# Designing a minibinder for Replication factor A protein 3

The target is Replication factor A protein 3 from a fungus classed as Agaricomycetes incertae sedis; the sequence shown may be one domain of it. The site combines a helical surface near its C-terminus with a loop near its N-terminus.

Target sequence: MAENVSPRVNAARLAQYIGRTVRLTGKVLRSQGDVAIIQAPDGGEVSVKLTRDTHLTVPFVEIIGTVVDAATIKMLAHIDIDSELDLEIANDTVELWHDPRFAKMVQS

Starting minibinder, 77 residues: SRAARELAAELKGKFGRLEEKIARVEDEPLRKRLLRQARAQRRLSLILIDAFPGKLEDIRQIADNAIAEIEEEIRAN

Backbone model:
């Protein structure tokens, strides 16, 4: 059975996933109303449309959501990250996730 | 699962020992690059264990290969 795991992304990869569910790890830059701005691991800023009654109260989060456009995700769920996250390491990890050398792990 | 937790501990140990070897590299740009590579590979390994608990042997192989590549770069320089 194919694995039902959402791909990990950075800001540069969002355009490839419009309409699909992805995982974005990042730093909360600001949150106002039902929108949060997240710094993606590659430095790009992503607008996240939050669900009702959601408040992002810690600096680092993982967002699971549907890509609306090249800079916007509609959130389905989030996971608080309790520790400082090195975004450069996180971005390198996103790029490794997509490296063709590891595609057989992800696809099977 | 117990197997997943055991593999995570195993790989954390291997990457920890790798980082000790990297710390001895005198060339600062090389040392920083290798440390960044090792930490990204460790993070990937832990993510894969959590996402694909049915593929632990494949995950170990990916991690072992990544470690071997970094060790070879240390020896070559």
């Amino acid at each position: 059975m194919a694995e039902n795991v959402s791909p990990r992304v950075n800001a540069a990869r969002l355009a490839q996933y419009i309409g699909r569910t992805v995982r974005l790890t990042g730093k909360v830059l600001r949150s106002q109303g039902d929108v949060a701005i997240i710094q993606a691991p590659d430095g790009g800023e992503v607008s996240v449309k939050l669900t009702r009654d959601t408040h992002l109260t810690v600096p680092f989060v993982e967002i699971i959501g549907t890509v609306v456009d090249a800079a916007t995700i509609k959130m389905l769920a989030h996971i608080d990250i309790d520790s400082e996250l090195d975004l450069e390491i996180a971005n390198d990890t996103v790029e490794l996730w997509h490296d063709p050398r590891f595609a057989k792990m992800v696809q099977s | 699962s117990r197997a997943a937790r055991e593999l995570a501990a195993e790989l954390k140990g291997k990457f920890g020992r790798l980082e000790e070897k990297i710390a001895r590299v005198e060339d600062e740009p090389l040392r920083k690059r290798l440390l960044r590579q090792a930490r990204a590979q460790r993070r990937l390994s832990l993510i894969l264990i959590d996402a694909f608990p049915g593929k632990l042997e494949d995950i170990r192989q990916i991690a072992d290969n990544a470690i071997a590549e970094i060790e070879e770069e240390i020896r070559a320089n």

The starting binder lays its second helix along target residues Glu88 to Trp97, while its next loop and third helix gather around target Met105. All structures here are modeled, so every effect on binding should be read as a prediction.

Each mutant alters the binder and is compared with the template, the best design so far. The template changes only when a mutant ranks higher.

## Mutant 1: p.Ile47Leu

Binder Ile47, in helix 2, touches target Arg8 and Trp97. What happens with its isomer, leucine?

Result: Predicted affinity rises, and Leu47 enters the template. It keeps the Arg8 contact but loses Trp97, so the contacts do not explain the gain.

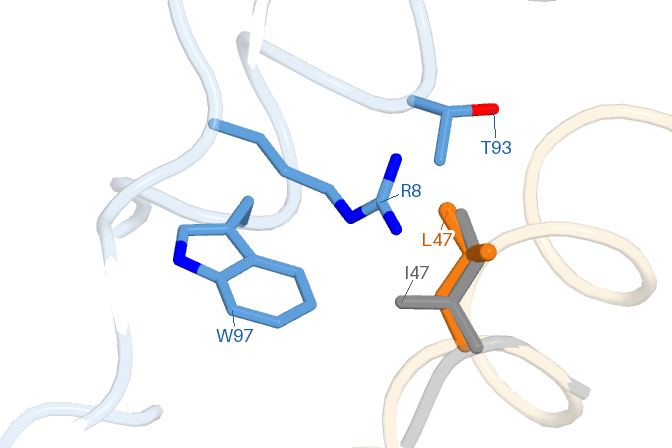
The p.Ile47Leu site, with the old side chain gray, the new one orange, and target Arg8, Thr93 and Trp97 blue. The close-ups each come from a single predicted structure, whose polar contacts are dashed; some don't hold up in repeat predictions, and the text doesn't count them.

## Mutant 2: p.Arg36Val + p.Ala51Glu

In helix 2, binder Arg36 forms salt bridges with target Glu88 and Asp92 and touches Ile89. Binder Ala51 grazes target Val5 and Trp97. How do valine and glutamate fare?

Result: The mutant ranks far lower and cannot be placed reliably on the target. Valine cannot form salt bridges, and glutamate may suit its nonpolar neighbors poorly; either could be responsible.

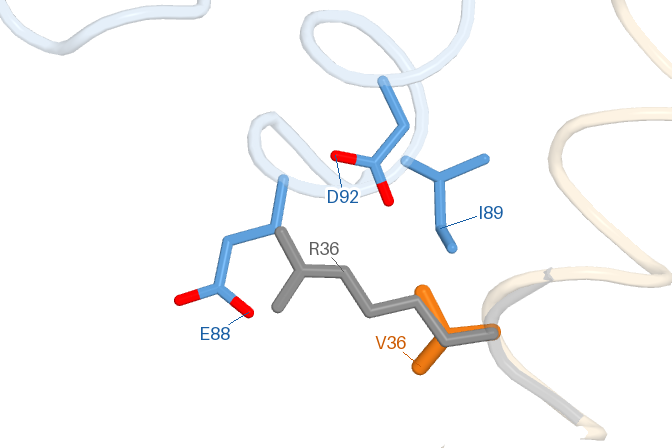
The p.Arg36Val mutation overlaid on the template's pose, beside target Glu88, Ile89 and Asp92.

## Mutant 3: p.Leu44Val

Binder Leu44, in helix 2, nestles among target Thr93, Leu96, Trp97 and Phe102. What does a shorter side chain do here?

Result: It is predicted to diminish binding greatly. Val44 reaches the same residues, but contacts vanish elsewhere: binder Arg36 with target Ile89, binder Phe52 with target Met105, and the backbone hydrogen bond from binder Ala40 to target Thr93. Valine probably underfills the pocket, shifting the helix.

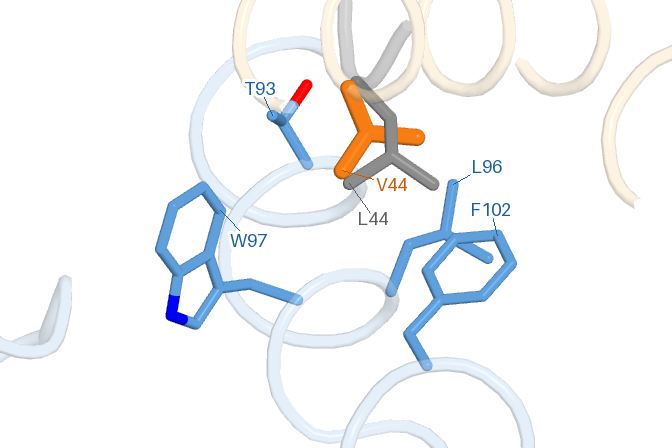
The p.Leu44Val site among target Thr93, Leu96, Trp97 and Phe102.

## Mutant 4: p.Lys55Ile

Lys55, in the binder's loop, rests against target Met105 and hydrogen-bonds to its backbone. How does isoleucine compare?

Result: Predicted affinity falls steeply, and the binding arrangement becomes uncertain. A branched, nonpolar side chain may fit this loop less well than a flexible, polar one.

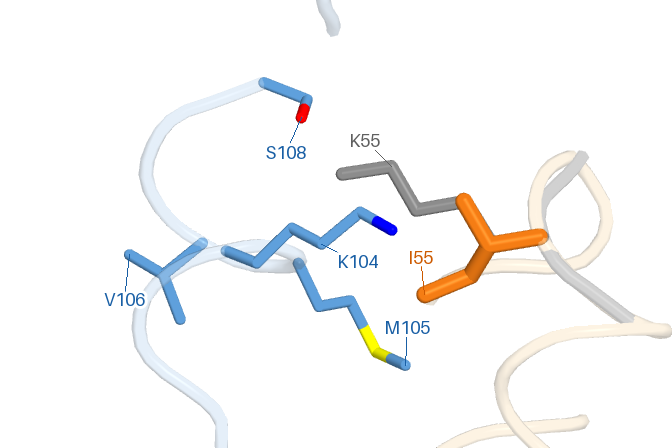
The p.Lys55Ile mutation overlaid on the template's pose, near target Lys104, Met105, Val106 and Ser108.

## Mutant 5: p.Gln41Asn + p.Ala51Leu

Binder Gln41, in helix 2, contacts target Leu96, while binder Ala51 just reaches target Val5 and Trp97. What if the first shrinks and the second grows?

Result: The pair is predicted to be very damaging, and no dependable complex emerges. Asparagine may fall short of Leu96, or leucine may crowd its neighbors.

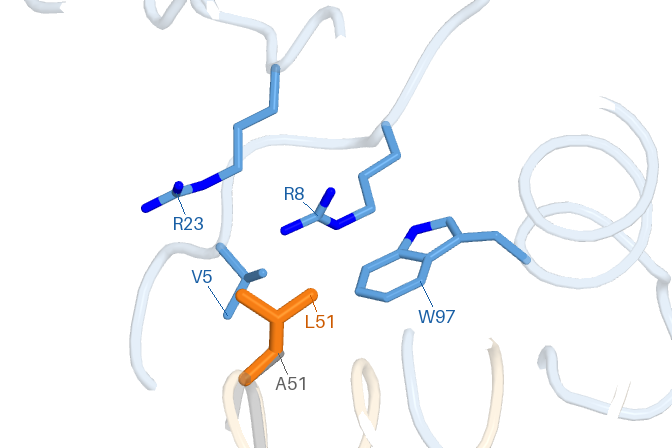
The p.Ala51Leu mutation overlaid on the template's pose, near target Val5, Arg8, Arg23 and Trp97.

## Mutant 6: p.Arg39Glu + p.Arg43Gln

In helix 2, binder Arg39 leans on target Ile89. Binder Arg43 touches target Thr93, close to the like charge of target Arg8. What follows from replacing both binder arginines?

Result: The mutant ranks far lower. The Ile89 and Thr93 contacts persist, and Gln43 adds a hydrogen bond to Thr93, but binder Ala40 and Leu44 lose their links to that threonine. This rearrangement may be costly, as may an acidic residue near target Glu88 and Asp92.

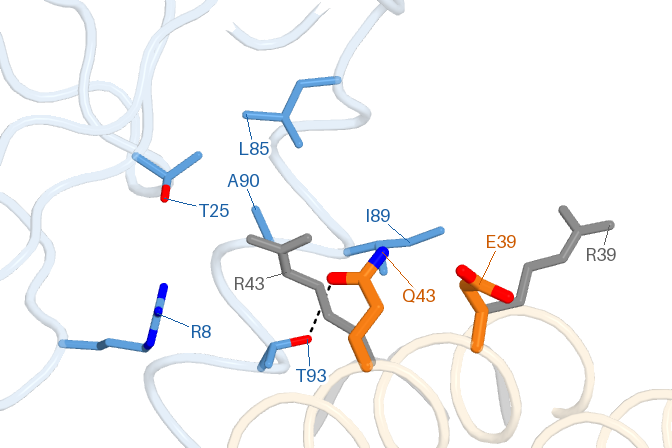
The p.Arg39Glu + p.Arg43Gln sites with target Arg8, Ile89, Ala90 and Thr93.

## Mutant 7: p.Arg36His + p.Ala40Ile

Binder Arg36 pairs with target Glu88 and Asp92. Binder Ala40, also in helix 2, lies against target Asp92 and makes a backbone hydrogen bond to Thr93. What do histidine and isoleucine bring?

Result: Predicted affinity falls sharply, with no trustworthy placement of the binder. Histidine, shorter and mostly neutral, probably gives up the salt bridges, while isoleucine may wedge the helices apart.

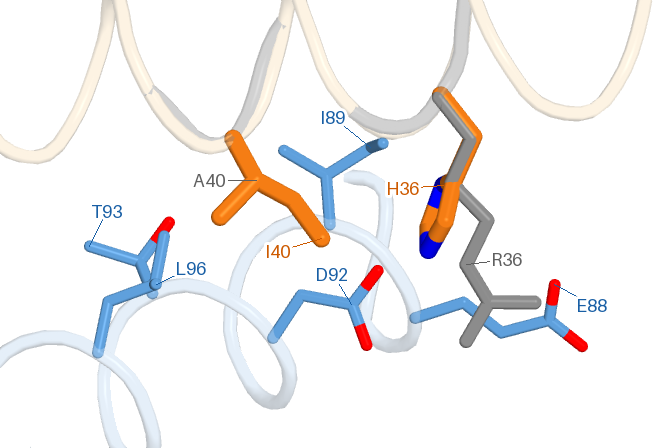
The p.Arg36His + p.Ala40Ile mutations overlaid on the template's pose, with target Glu88, Asp92 and Thr93.

## Mutant 8: p.Leu44Ser + p.Ile62Phe

Binder Leu44 occupies the pocket by target Leu96 and Trp97, and binder Ile62, in helix 3, meets target Phe102 and Met105. How do serine and phenylalanine perform?

Result: They are predicted to diminish binding greatly, leaving the interface unresolved. Serine probably leaves the hydrophobic pocket unfilled, echoing valine, although Phe62 may contribute.

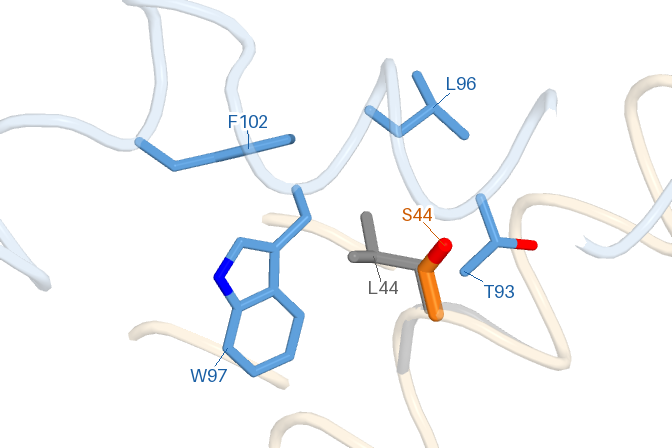
The p.Leu44Ser mutation overlaid on the template's pose, among target Thr93, Leu96, Trp97 and Phe102.

## Mutant 9: p.Arg36Lys + p.Lys55Glu

Binder Arg36 bridges target Glu88 and Asp92, and binder Lys55 bonds to the backbone of target Met105. What if one charge is kept and the other reversed?

Result: The mutant ranks far lower, and its contacts cannot be assigned with confidence. Lysine may not reproduce arginine's forked salt bridges, or the charge reversal may be costly.

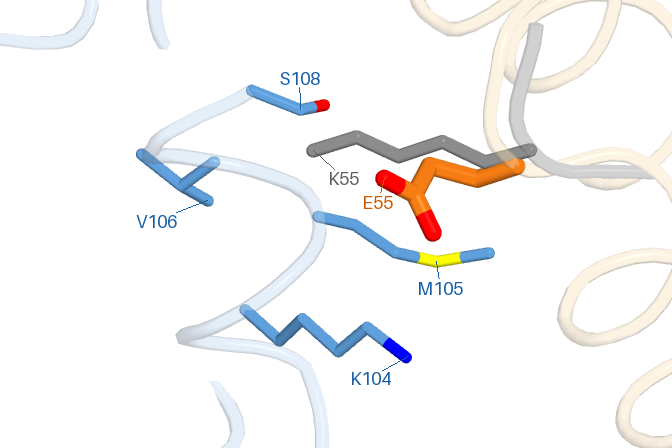
The p.Lys55Glu site with target Lys104, Met105, Val106 and Ser108.

## Mutant 10: p.Gln41Trp + p.Ala51Ser

Binder Gln41 touches target Leu96, and binder Ala51 brushes target Val5 and Trp97. What comes of tryptophan and serine?

Result: The pair is predicted to boost binding, and both join the template. Trp41 spans target Leu96, Arg101 and Phe102, while Ser51 settles against target Val5. The broad ring plausibly buries more surface, but neither mutation is tested alone.

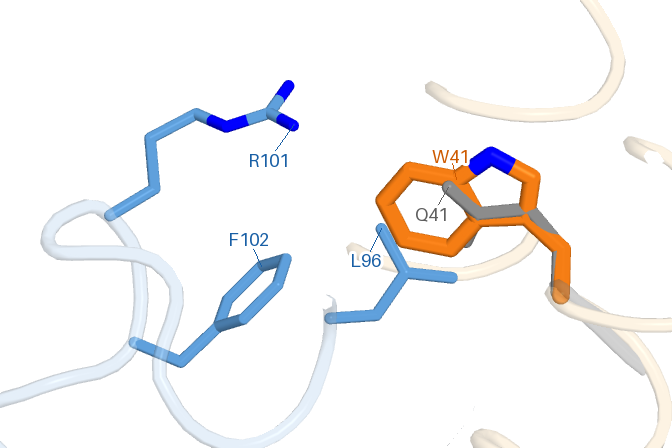
The p.Gln41Trp site with target Leu96, Arg101 and Phe102.

## Mutant 11: p.Leu44Arg

Binder Leu44 now contacts target Thr93, Leu96 and Trp97. How does a long, charged side chain fare?

Result: Arginine is predicted to be very damaging, and the binder finds no convincing position. Burying a charge in this hydrophobic pocket is the likely cost.

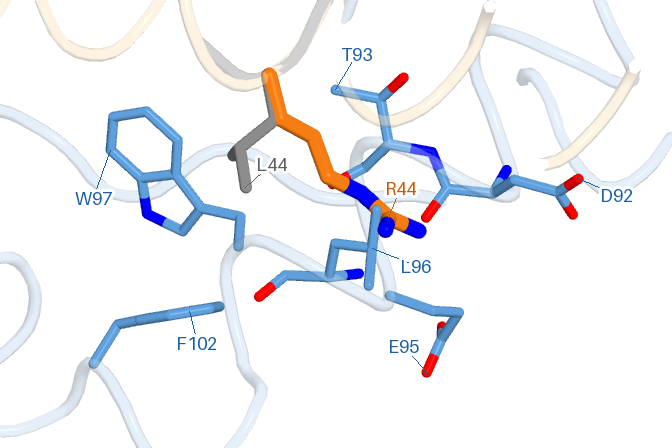
The p.Leu44Arg mutation overlaid on the template's pose, near target Thr93, Leu96, Trp97 and Phe102.

## Mutant 12: p.Leu48Val + p.Lys55Arg

Binder Leu48, in helix 2, touches target Trp97 and Met105; binder Lys55 also meets that methionine. What do two conservative mutations do?

Result: Predicted affinity falls steeply. Val48 keeps Trp97 but loses Met105, whereas Arg55 keeps Met105 and hydrogen-bonds to the backbone of target Lys104. Lost hydrophobic contact may outweigh the new bond, though the effects cannot be separated.

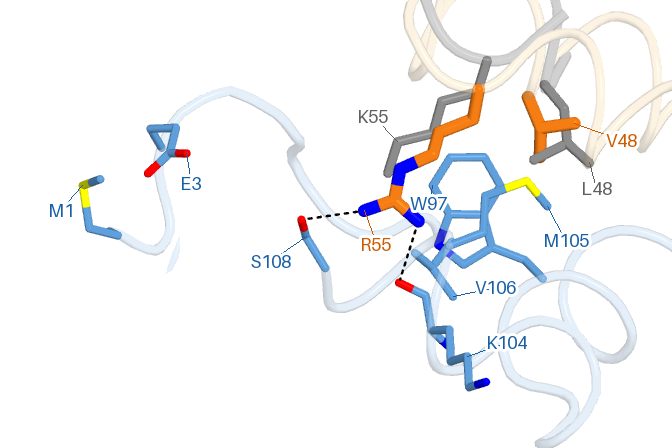
The p.Leu48Val + p.Lys55Arg sites with target Trp97, Lys104 and Met105.

## Mutant 13: p.Arg43Met + p.Lys55Glu

Binder Arg43 touches target Ala90 and Thr93 near Arg8, and binder Lys55 lies against target Met105. What happens when both positive charges go?

Result: The pair is predicted to be tolerated, ranking about level, so the template stays. Met43 adds target Ile89 and Glu55 retains Met105, although binder Ile62 loses it. This casts suspicion on Lys36 in mutant 9, but the template differs and Met43 could be compensating.

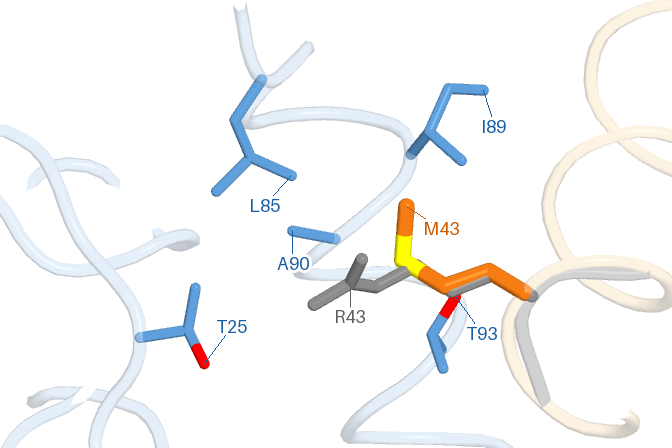
The p.Arg43Met site with target Ile89, Ala90 and Thr93.

## Mutant 14: p.Leu44Phe + p.Leu47Asn

Binder Leu44 meets target Thr93, Leu96 and Trp97, and binder Leu47 touches target Arg8. How do an aromatic ring and an amide compare?

Result: The pair is predicted to be advantageous, and both enter the template. Phe44 trades target Thr93 for Phe102, and Asn47 reaches both Arg8 and Trp97. Binder Arg36, Ala40 and Arg43 lose touch with target Ile89, Asp92 and Ala90, respectively. The ring may fill the aromatic pocket better, or the amide may suit Arg8; credit belongs to the pair.

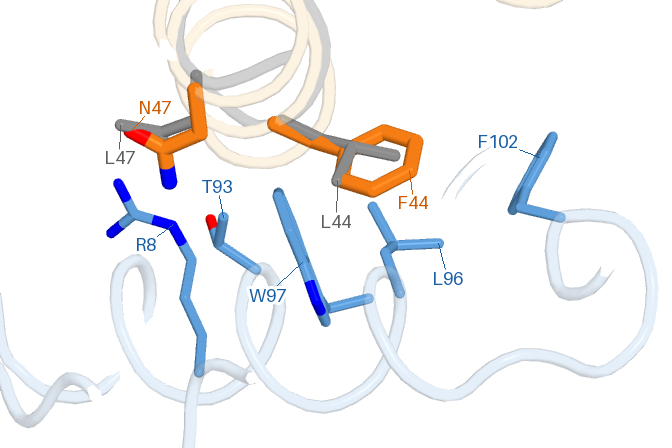
The p.Leu44Phe + p.Leu47Asn sites with target Arg8, Leu96, Trp97 and Phe102.

## Mutant 15: p.Phe52Tyr + p.Ile59Val

Phe52, in the binder's loop, contacts target Val5, Trp97, Met105 and Val106. Binder Ile59, in helix 3, touches target Met105. What if one gains a hydroxyl and the other shortens?

Result: Predicted affinity is about unchanged, and neither is kept. Tyr52 preserves its contacts and hydrogen-bonds to the Val106 backbone, and binder Arg36 regains target Ile89. However, Val59 only skims Met105 and binder Ile62 loses it, so gains and losses may cancel.

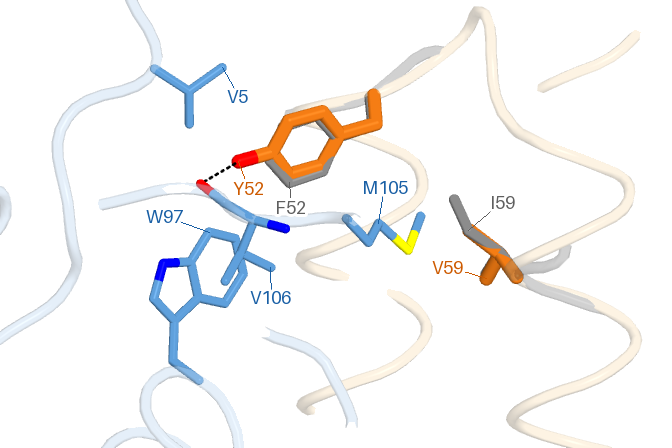
The p.Phe52Tyr + p.Ile59Val sites with target Val5, Trp97, Met105 and Val106.

## Mutant 16: p.Arg43Met

Binder Arg43 now rests on target Thr93. What does methionine do on its own?

Result: The mutant ranks about level with the template, which stays. Met43 touches target Ile89, Ala90 and Thr93, and binder Arg36 regains Ile89. The positive charge seems dispensable, yet the added contacts bring no clear benefit.

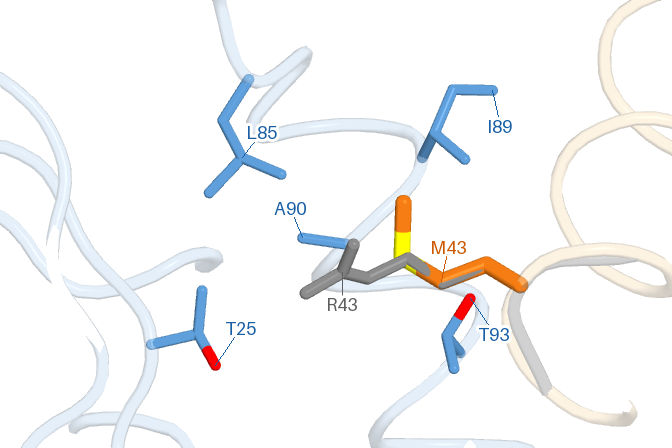
The p.Arg43Met site with target Thr25, Leu85, Ile89, Ala90 and Thr93.

## Mutant 17: p.Trp41Tyr

Binder Trp41 covers target Leu96 and Phe102. How does tyrosine compare?

Result: It is predicted to be tolerated, with no clear gain, so Trp41 remains. Tyr41 keeps both partners and hydrogen-bonds to target Arg101, while binder Arg36 and Ala40 regain target Ile89 and Asp92, respectively. Either ring appears to cover this patch adequately.

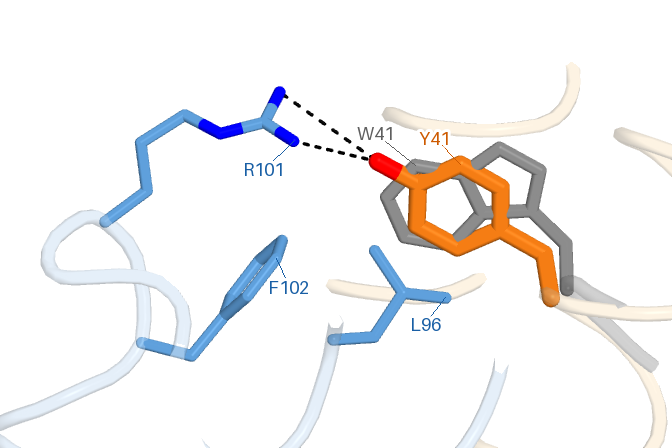
The p.Trp41Tyr site with target Leu96, Arg101 and Phe102.

## The final design

Mutant 14 is the best overall and ranks far higher than the start. It carries p.Gln41Trp + p.Leu44Phe + p.Ile47Asn + p.Ala51Ser, and its interface is modeled with confidence.

Final sequence: SRAARELAAELKGKFGRLEEKIARVEDEPLRKRLLRQARAWRRFSLNLIDSFPGKLEDIRQIADNAIAEIEEEIRAN

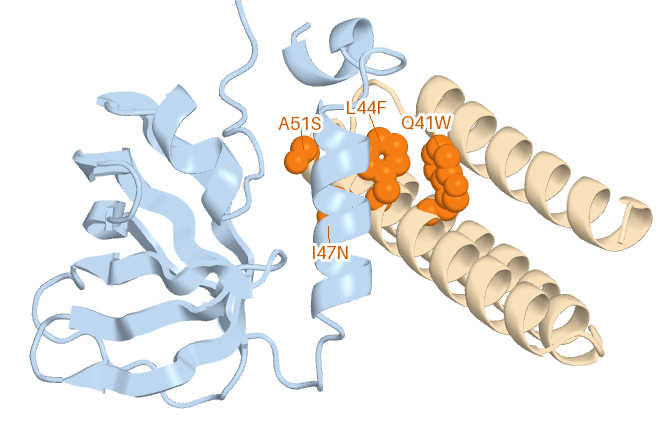
The final complex, with the target pale blue, the binder pale orange, and side chains that differ from the start as orange spheres.

## What this target wants from a binder

The predictions favor a hydrophobic core against target Leu96, Trp97, Phe102 and Met105. On the binder, that means phenylalanine or leucine at 44, tryptophan or tyrosine at 41, and an aromatic ring at 52, supported by Leu48, Ile59 and Ile62.

Around that core, they favor binder Arg36 opposite target Glu88 and Asp92, arginine at binder position 39, and small residues at 40 and 51, although this evidence comes from paired mutations. Binder position 43 accepts arginine or methionine, and 47 accepts leucine or, alongside Phe44, asparagine. Position 55 seems to prefer a flexible, polar side chain; in the final model, its lysine hydrogen-bonds to target Ser108 and the Met105 backbone.

The clearest things to avoid are a small or charged residue at binder position 44 and isoleucine at 55. Replacing Arg36, shortening Leu48 or adding bulk at 40 or 51 also looks risky. An extra hydrogen bond does not necessarily raise predicted affinity, especially when hydrophobic contact is lost elsewhere.